Engineer: This site mixes acidic side chains with exposed hydrophobic ones, so a binder has to cover greasy surface without stranding a charge. The target is a DUF1284 domain-containing protein from Dethiobacter alkaliphilus, and the binder is a nanobody, numbered sequentially along its chain.

Target sequence: MLTLRAHHLLCLPRFRGRGYSEEFTANMAAVAKSLSENPRQLVRITDGPDDICDFCPHLNNRQCVNARNVKKRDRQVLAFLGLQAGESREYAFLQQRLHALKGAAFQKCCADCGWLDLCLSFAEA

Starting nanobody: EVQLVESGGGVVQPGGSLRLSCVASRIDISYRYMAWYRQTPGNQRDWLATIMSGDITAYADSVKGRFTVSRDNAKNTVYLQMNSLRPEDTALYYCRDRYGKYWGQGTLVTVSS

This is the structural model for those sequences.
Amino acid sequence: MLTLRAHHLLCLPRFRGRGYSEEFTANMAAVAKSLSENPRQLVRITDGPDDICDFCPHLNNRQCVNARNVKKRDRQVLAFLGLQAGESREYAFLQQRLHALKGAAFQKCCADCGWLDLCLSFAEA
Amino acid sequence: EVQLVESGGGVVQPGGSLRLSCVASRIDISYRYMAWYRQTPGNQRDWLATIMSGDITAYADSVKGRFTVSRDNAKNTVYLQMNSLRPEDTALYYCRDRYGKYWGQGTLVTVSS
């Protein structure tokens, strides 16, 4: 079962193969592919380091360099979903609920995200 | 303290195969991000392959189709099956979990005629 921090649920559908490194890009693509091919798989949602963080260059000594800001974003997404950290849900259910998180509300969740440039570089425009 | 021990390296001819092992102690690897890297003298370590939660795997382009990462939970071991080896694969090979801060000695693979 994949563990995903809540704000990564926003990034995964927008991933287009760009990232920090070959390790990051290949691993992110593999996660995104698994979730798209089996969207009913259960995922555990968290507000701490997750399976994606394991290949993130900003994770140092089990701690993200932007930990406070990313944890705030996780809590905002969890609040929107009406969930607590540690819960497990089908990925498809989570994405269906997140469909309503658009426009200004999405930008608010990601305003100070180190990943925002990566997310916005994908073909949403 | 978590310990990872690489083994299975050796000398092999081009086109040959080797299986590397990474035996873990004091952690359960069943759901951990485990990855293989290699290093030649004077260069940074290159990421090769990952196995992560749900047995999701990913590979560097240089080894895709030739290398396969797997694990055996009963033996607490991660494997790297290396096929169609080339002289460019000559390197010191390391495994790592997501929290390891130390590199072990690795296992040496030499591909030569």

Analyst: Every structure and outcome here is a computed prediction, with no lab measurement behind it. The target presents acidic Glu22, Glu23, Asp51 and Asp54, polar Asn27, and hydrophobic Leu2, Val31 and Phe55. All mutations are in the binder, and the best design so far is the parent.

Engineer: Take p.Met52Asp, p.Gly54Leu and p.Ala58Pro in CDR2. Met52 packs against target Asn27, Val31 and Phe55, Gly54 grazes Met1, and Ala58 rests on Ala26 and Asn27. Beneficial, detrimental or neutral?

Analyst: Strongly detrimental in the prediction, with no reliable pose. A carboxylate against hydrophobic surface may be costly, though either other mutation could contribute.

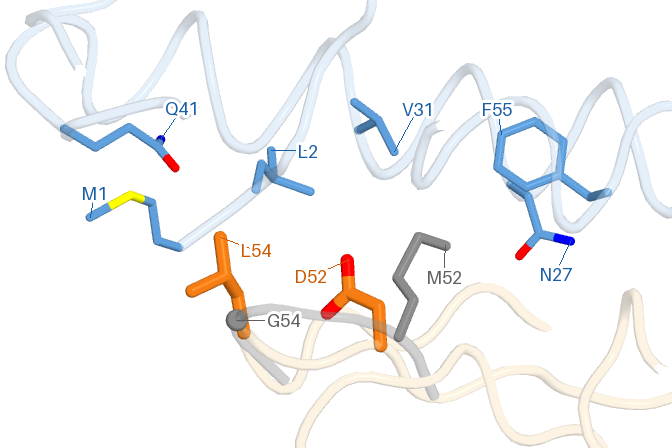
Binder p.Met52Asp and p.Gly54Leu, overlaid on the parent's pose near target Met1, Val31 and Phe55, with old side chains gray, new ones orange and target residues blue. In every panel, a dashed line is a polar contact in that particular model; the text follows the consensus of the predictions, so the two can differ.

Engineer: Consider p.Arg32Ile, p.Met52Leu and p.Ile56Thr. Arg32 has no steady contact, while Ile56 lies against target Leu2, Ala30 and Ser34. Is my colleague right to expect poorer binding?

Analyst: Yes, it is predicted to be weaker. Ile32 makes no steady contact, Leu52 keeps only target Phe55, and Thr56 only Ala30. Binder Tyr33 also loses its hydrogen bond to Asn27. Thinner packing may be the cause.

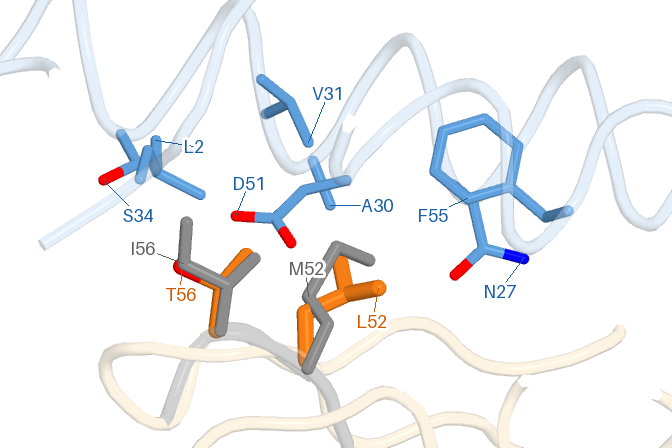
Binder p.Met52Leu and p.Ile56Thr near target Leu2, Ala30 and Phe55.

Engineer: In CDR3, Tyr99 only brushes target Arg62. With p.Tyr99Trp, would the binder hold more firmly?

Analyst: No, about as firmly in the prediction. The larger ring reaches target Asp54, Leu59 and Arg62, but the added contact brings no clear gain. The starting design remains the parent.

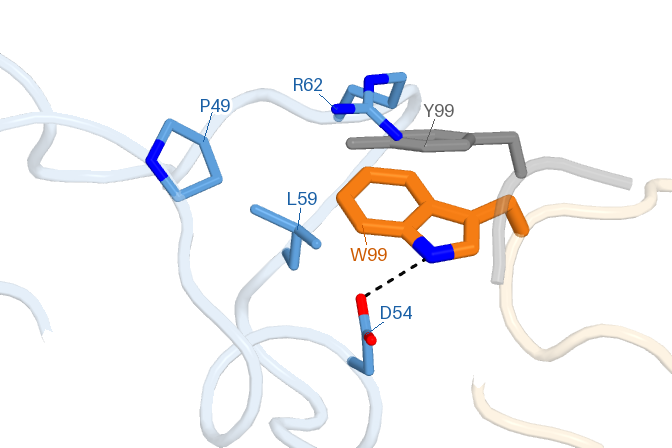
Binder p.Tyr99Trp near target Asp54, Leu59 and Arg62.

Engineer: Assume p.Met52Leu and p.Tyr99Trp come together with p.Tyr31Asn, at a CDR1 position with no steady contact. Is binding predicted to drop?

Analyst: No, it is predicted to rise, and this becomes the parent. Asn31 grazes target Met1, Leu52 packs on Phe55, and Trp99 skims Asp54 and Arg62, while binder Tyr33 loses its bond to Asn27. These contacts don't explain the gain.

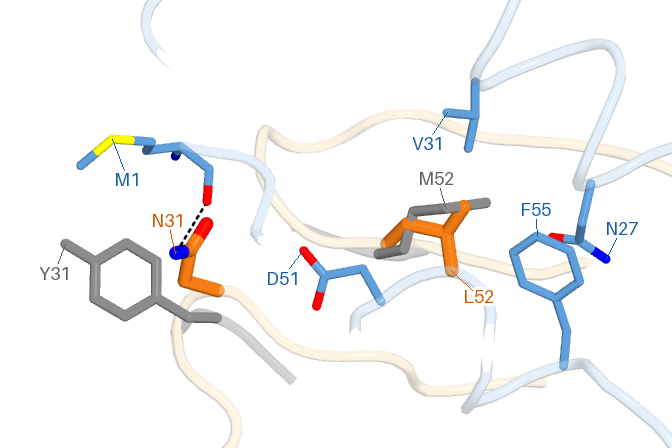
Binder p.Met52Leu and p.Tyr31Asn near target Met1 and Phe55.

Engineer: How would you label p.Ser53Asp, p.Gly54Ser and p.Ile56Arg? Ser53 hydrogen-bonds to the backbone of target Met1 and touches Leu2. Gly54 and Ile56 keep their starting contacts.

Analyst: Predicted to be severely detrimental, with no dependable pose. Two new charges beside target Leu2 probably suit that hydrophobic patch poorly.

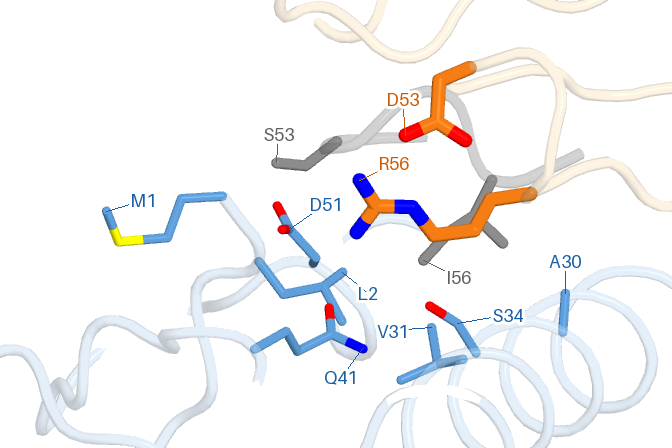
Binder p.Ile56Arg and p.Ser53Asp near target Met1, Leu2 and Ala30.

Engineer: My colleague expects poorer binding from p.Arg32Glu, p.Tyr33Asn and p.Ser53Pro. Of these positions, Tyr33 hydrogen-bonds to target Glu23 and packs against Asp54 and Phe55. Is that expectation borne out?

Analyst: No, predicted binding is stronger, and all three carry forward. Asn33 hydrogen-bonds to target Asp51 and Asp54, Pro53 rests on Met1, and Glu32 has no steady partner. Binder Arg96 replaces Arg98 in the salt bridge to Asp54, and binder Thr50 reaches Phe55. The smaller residue at 33 may allow this rearrangement, but its effect isn't isolated.

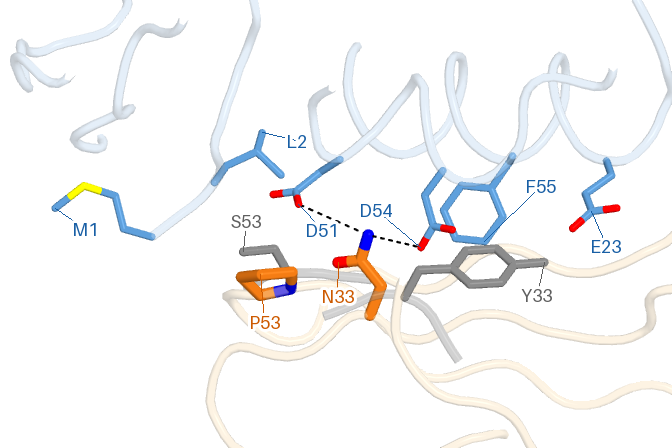
Binder p.Tyr33Asn and p.Ser53Pro near target Met1, Asp51 and Asp54.

Engineer: In this parent, Trp99 lies across target Pro49, Asp50, Cys53, Asp54, Leu59 and Arg62, with a backbone hydrogen bond to Asp54. Leu52 touches Phe55, and Pro53 touches Met1. Would p.Leu52Ala, p.Pro53Ser and p.Trp99Phe tighten the hold?

Analyst: No, the modelled hold is looser. Ala52 has no steady contact, Phe99 loses target Cys53, and binder Arg96 leaves Phe55. Ser53 regains the bond to Met1's backbone, which apparently cannot offset the lost packing.

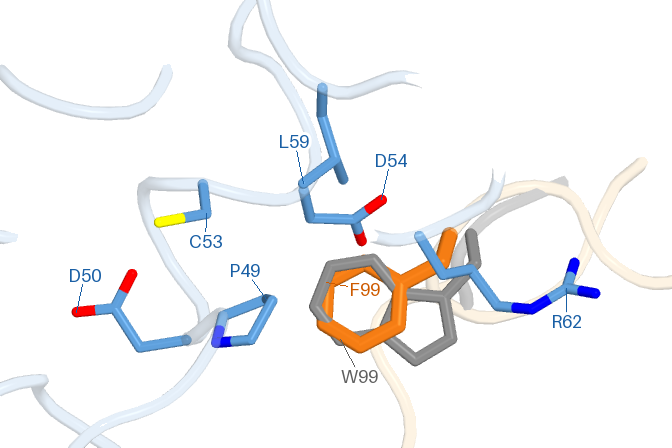
Binder p.Trp99Phe near target Pro49, Cys53, Leu59 and Arg62.

Engineer: Suppose p.Asn31Pro, p.Asn33Asp and p.Arg98Leu are introduced. Asn31 grazes target Met1, Asn33 bonds to both aspartates, and Arg98 now forms a salt bridge with Asp51. Does predicted binding drop?

Analyst: Yes, sharply, and no pose is convincing. A likely reason is that Asp33 faces the target's carboxylates with a like charge just as the positive charge at 98 disappears.

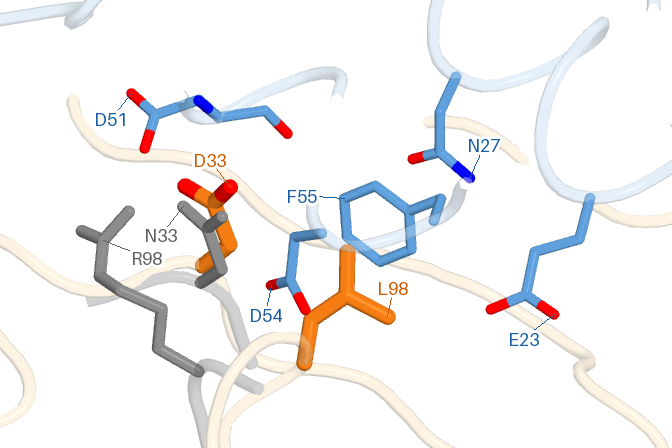
Binder p.Arg98Leu and p.Asn33Asp, overlaid on the parent's pose near target Asp51 and Asp54.

Engineer: Choose a label for p.Asn31Lys, p.Thr50Ile and p.Leu52Phe. In CDR2, Thr50 hydrogen-bonds to target Asn27 and packs against it and Phe55, which Leu52 also touches.

Analyst: Heavily detrimental, as predicted, with no trustworthy pose. A ring at 52 might crowd target Phe55, but the three effects can't be separated here.

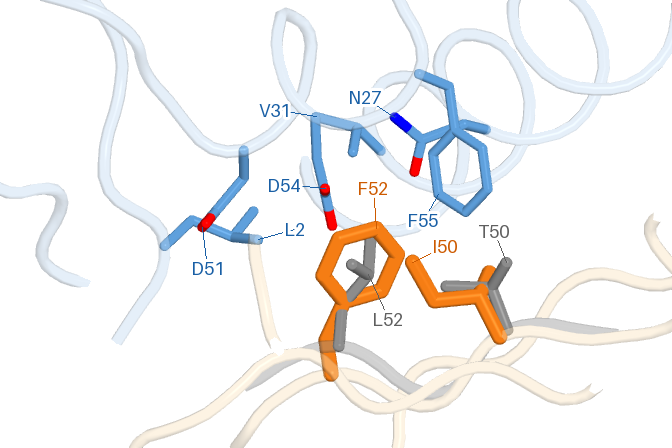
Binder p.Leu52Phe and p.Thr50Ile near target Asn27, Val31 and Phe55.

Engineer: Now p.Leu52Met, p.Pro53Ser and p.Trp99Tyr restore three starting residues, replacing those on target Phe55, Met1 and the loop around Leu59. Is my colleague right that binding suffers?

Analyst: Yes, by a wide predicted margin. Met52 regains target Asn27 and Val31, but Ser53 makes only glancing contacts, and Tyr99 loses Pro49, Asp50 and Cys53. Tryptophan's breadth may matter more in this parent than it did at the start.

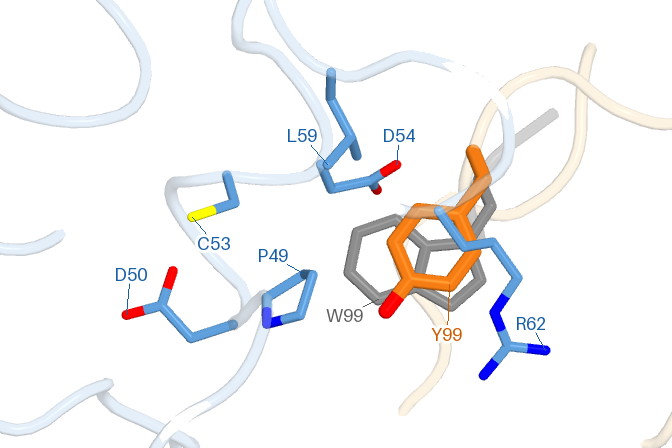
Binder p.Trp99Tyr near target Pro49, Asp50, Cys53 and Arg62.

Engineer: Lys101 in CDR3 sits near the like charge of target Arg62, while Asn33 and Arg98 both engage Asp51. Would p.Asn33Ser, p.Arg98Asp and p.Lys101Ser give a firmer hold?

Analyst: No, a far weaker one is predicted, without a settled pose. Any relief near target Arg62 is probably outweighed by reversing the charge facing Asp51 and shortening the donor at 33.

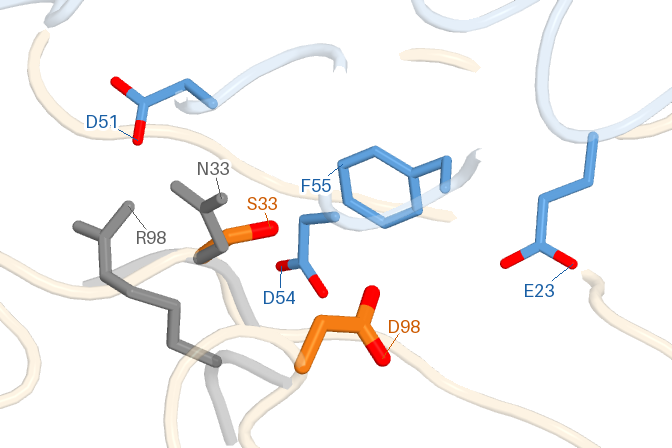
Binder p.Asn33Ser and p.Arg98Asp, overlaid on the parent's pose near target Asp51 and Asp54.

Engineer: Assume p.Asn33Ile, p.Ala35Asn and p.Arg96Gly. Beside Asn33, Ala35 just reaches target Phe55. Arg96 packs on that ring and forms salt bridges with Glu23 and Asp54. Is a drop predicted?

Analyst: Yes, a large one, and the pose becomes uncertain. Neither isoleucine nor glycine offers a side-chain donor, so the target's carboxylates are probably left short of partners.

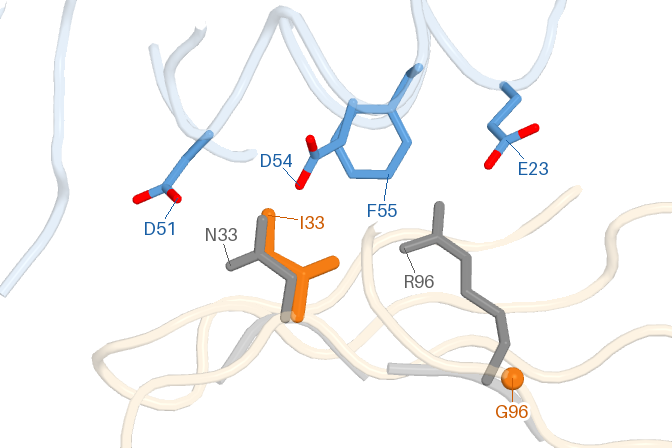
Binder p.Asn33Ile and p.Arg96Gly near target Glu23, Asp54 and Phe55.

Engineer: Which label fits p.Asn33Tyr, p.Leu52Tyr and p.Trp99Tyr? All three old residues contact the target stretch from Pro49 to Phe55.

Analyst: Markedly detrimental in the prediction, with no credible pose. Two added rings may crowd target Phe55, while the smaller ring at 99 may cover less of the loop.

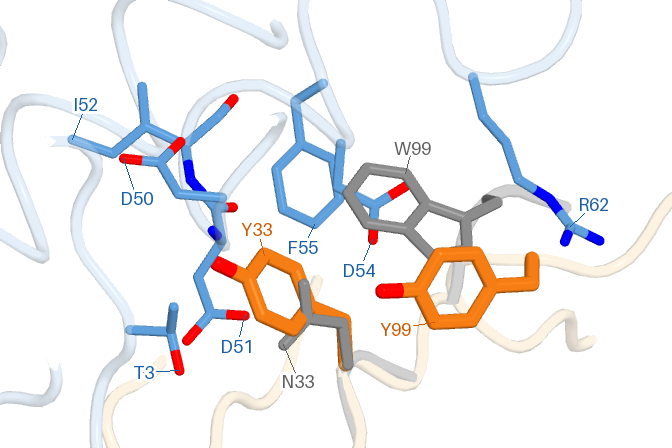
Binder p.Trp99Tyr and p.Asn33Tyr, overlaid on the parent's pose near target Asp54, Phe55 and Arg62.

Engineer: Ala58 sits against the target helix at Ala26 and Asn27. My colleague thinks p.Ala58Gln alone binds more poorly. Is that so?

Analyst: Yes, according to the prediction. Gln58 hydrogen-bonds to the backbone of target Ala26 and packs on Ala26 and Ala30, but Asn27 contact goes and binder Arg96 comes off Phe55. The longer side chain may shift a close fit, costing more than its bond returns.

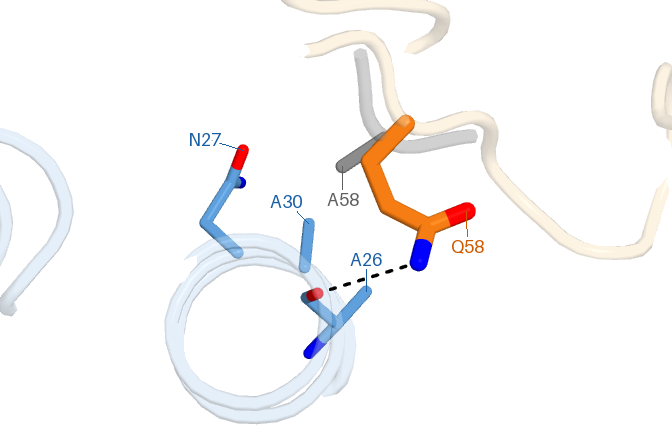
Binder p.Ala58Gln near target Ala26, Asn27 and Ala30.

Engineer: If p.Arg98Lys replaced the arginine paired with target Asp51, would the hold be firmer?

Analyst: No, it is predicted to be much the same, so the parent stays. Lys98 keeps the salt bridge, suggesting that charge matters more than shape here. Binder Asn33 switches to Asp51's backbone and binder Arg96 leaves Phe55, without evident net cost.

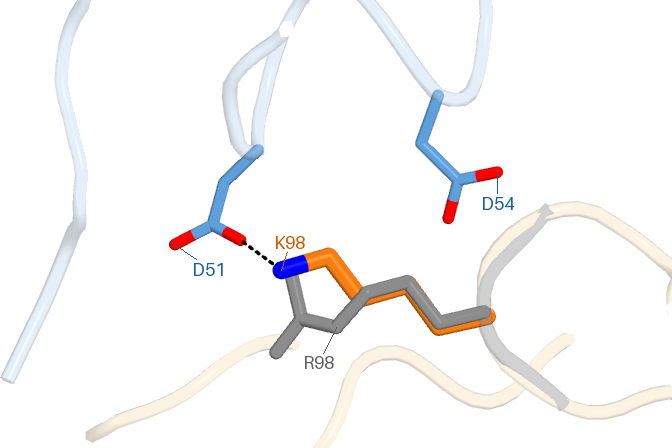
Binder p.Arg98Lys near target Asp51 and Asp54.

Engineer: Suppose p.Leu52Glu, p.Tyr59Gly and p.Arg96Leu. Tyr59 only skims target Ala26, while Leu52 and Arg96 both touch Phe55. Does predicted binding fall?

Analyst: Yes, steeply, leaving no reliable pose. Adding an acid beside target Phe55 while removing the cation serving Glu23 and Asp54 plausibly spoils both packing and charge balance.

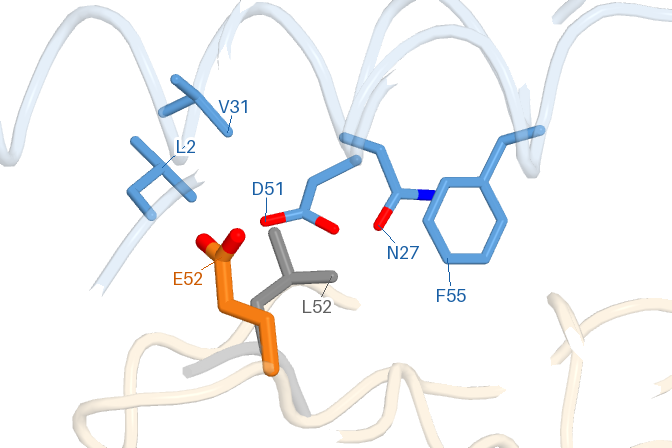
Binder p.Leu52Glu, overlaid on the parent's pose near target Val31, Asp51 and Phe55.

Engineer: Label p.Asn33Tyr, p.Ile56Thr and p.Trp99Tyr. The old residues meet the target's aspartate pair, its Leu2 patch and its Leu59 loop, respectively.

Analyst: Predicted to be very detrimental. Tyr33 returns to target Glu23, Asp54 and Phe55, Thr56 keeps only Ala30, and Tyr99 only Arg62. Binder Arg98 swings back to Asp54, and binder Arg96 loses Glu23. Reduced packing and a disturbed polar network probably both contribute.

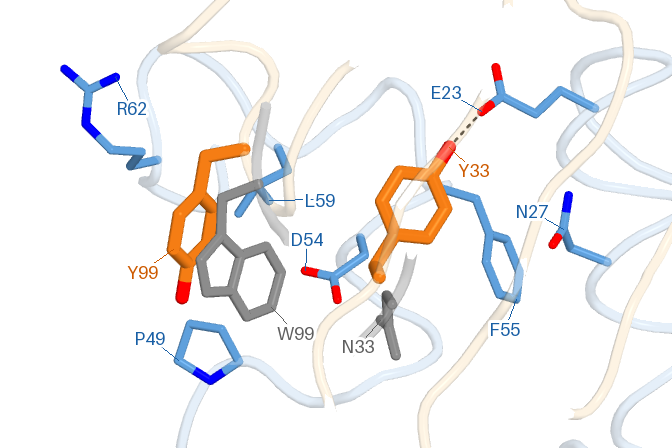
Binder p.Trp99Tyr and p.Asn33Tyr near target Glu23, Asp54, Phe55 and Arg62.

Engineer: Take p.Thr50Ile alone, where the threonine bonds to target Asn27 and touches Phe55. Is my colleague right to expect weaker binding?

Analyst: No, stronger binding is predicted, and it is kept. Ile50 gives up the hydrogen bond but packs on target Asn27 and Phe55. Binder Ala35 settles on Phe55, Leu52 reaches Leu2, and Arg96 gains a bond to Asp54's backbone while losing Glu23. Better hydrophobic enclosure of Phe55 seems to outweigh the losses. The earlier setback involving Ile50 therefore probably came from its companions or the combination.

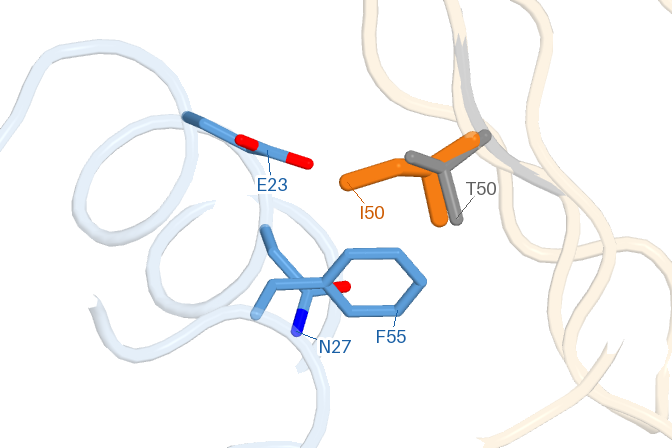
Binder p.Thr50Ile near target Glu23, Asn27 and Phe55.

Engineer: Which design is best overall?

Analyst: That one, with a confidently modelled interface and far better predicted binding than the start. It carries p.Tyr31Asn, p.Arg32Glu, p.Tyr33Asn, p.Thr50Ile, p.Met52Leu, p.Ser53Pro and p.Tyr99Trp.

Final nanobody: EVQLVESGGGVVQPGGSLRLSCVASRIDISNENMAWYRQTPGNQRDWLAIILPGDITAYADSVKGRFTVSRDNAKNTVYLQMNSLRPEDTALYYCRDRWGKYWGQGTLVTVSS

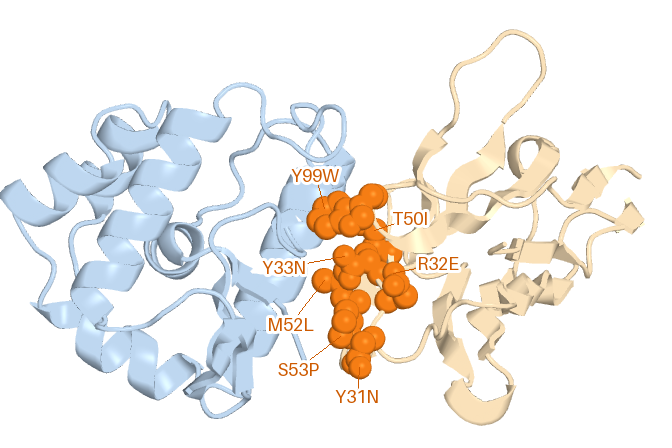
The final complex, with the target pale blue, the binder pale orange and side chains that differ from the start as orange spheres.

Engineer: So what does this target want from a binder?

Analyst: The predictions favor donors and cations at the target's aspartates: binder Asn33 for Asp51 and Asp54, Arg96 for Asp54, and arginine or lysine at 98 for Asp51. They favor aliphatic packing nearby, with binder Ala35 and Ile50 on target Phe55, Leu52 and Ile56 on Leu2, and Pro53 on Met1. Binder Trp99 covers the target loop from Pro49 to Arg62. Along the target helix, framework Tyr37 bonds to Glu23, Trp47 packs against Glu22, Glu23 and Ala26, and small Ala58 fits against Ala26.

They disfavor glutamine at binder position 58, acids at 33, 52, 53 or 98, rings at 52, polar residues at 56 and losing Arg96. Apart from position 58, those warnings come from combined mutations, so the blame on any one is an inference.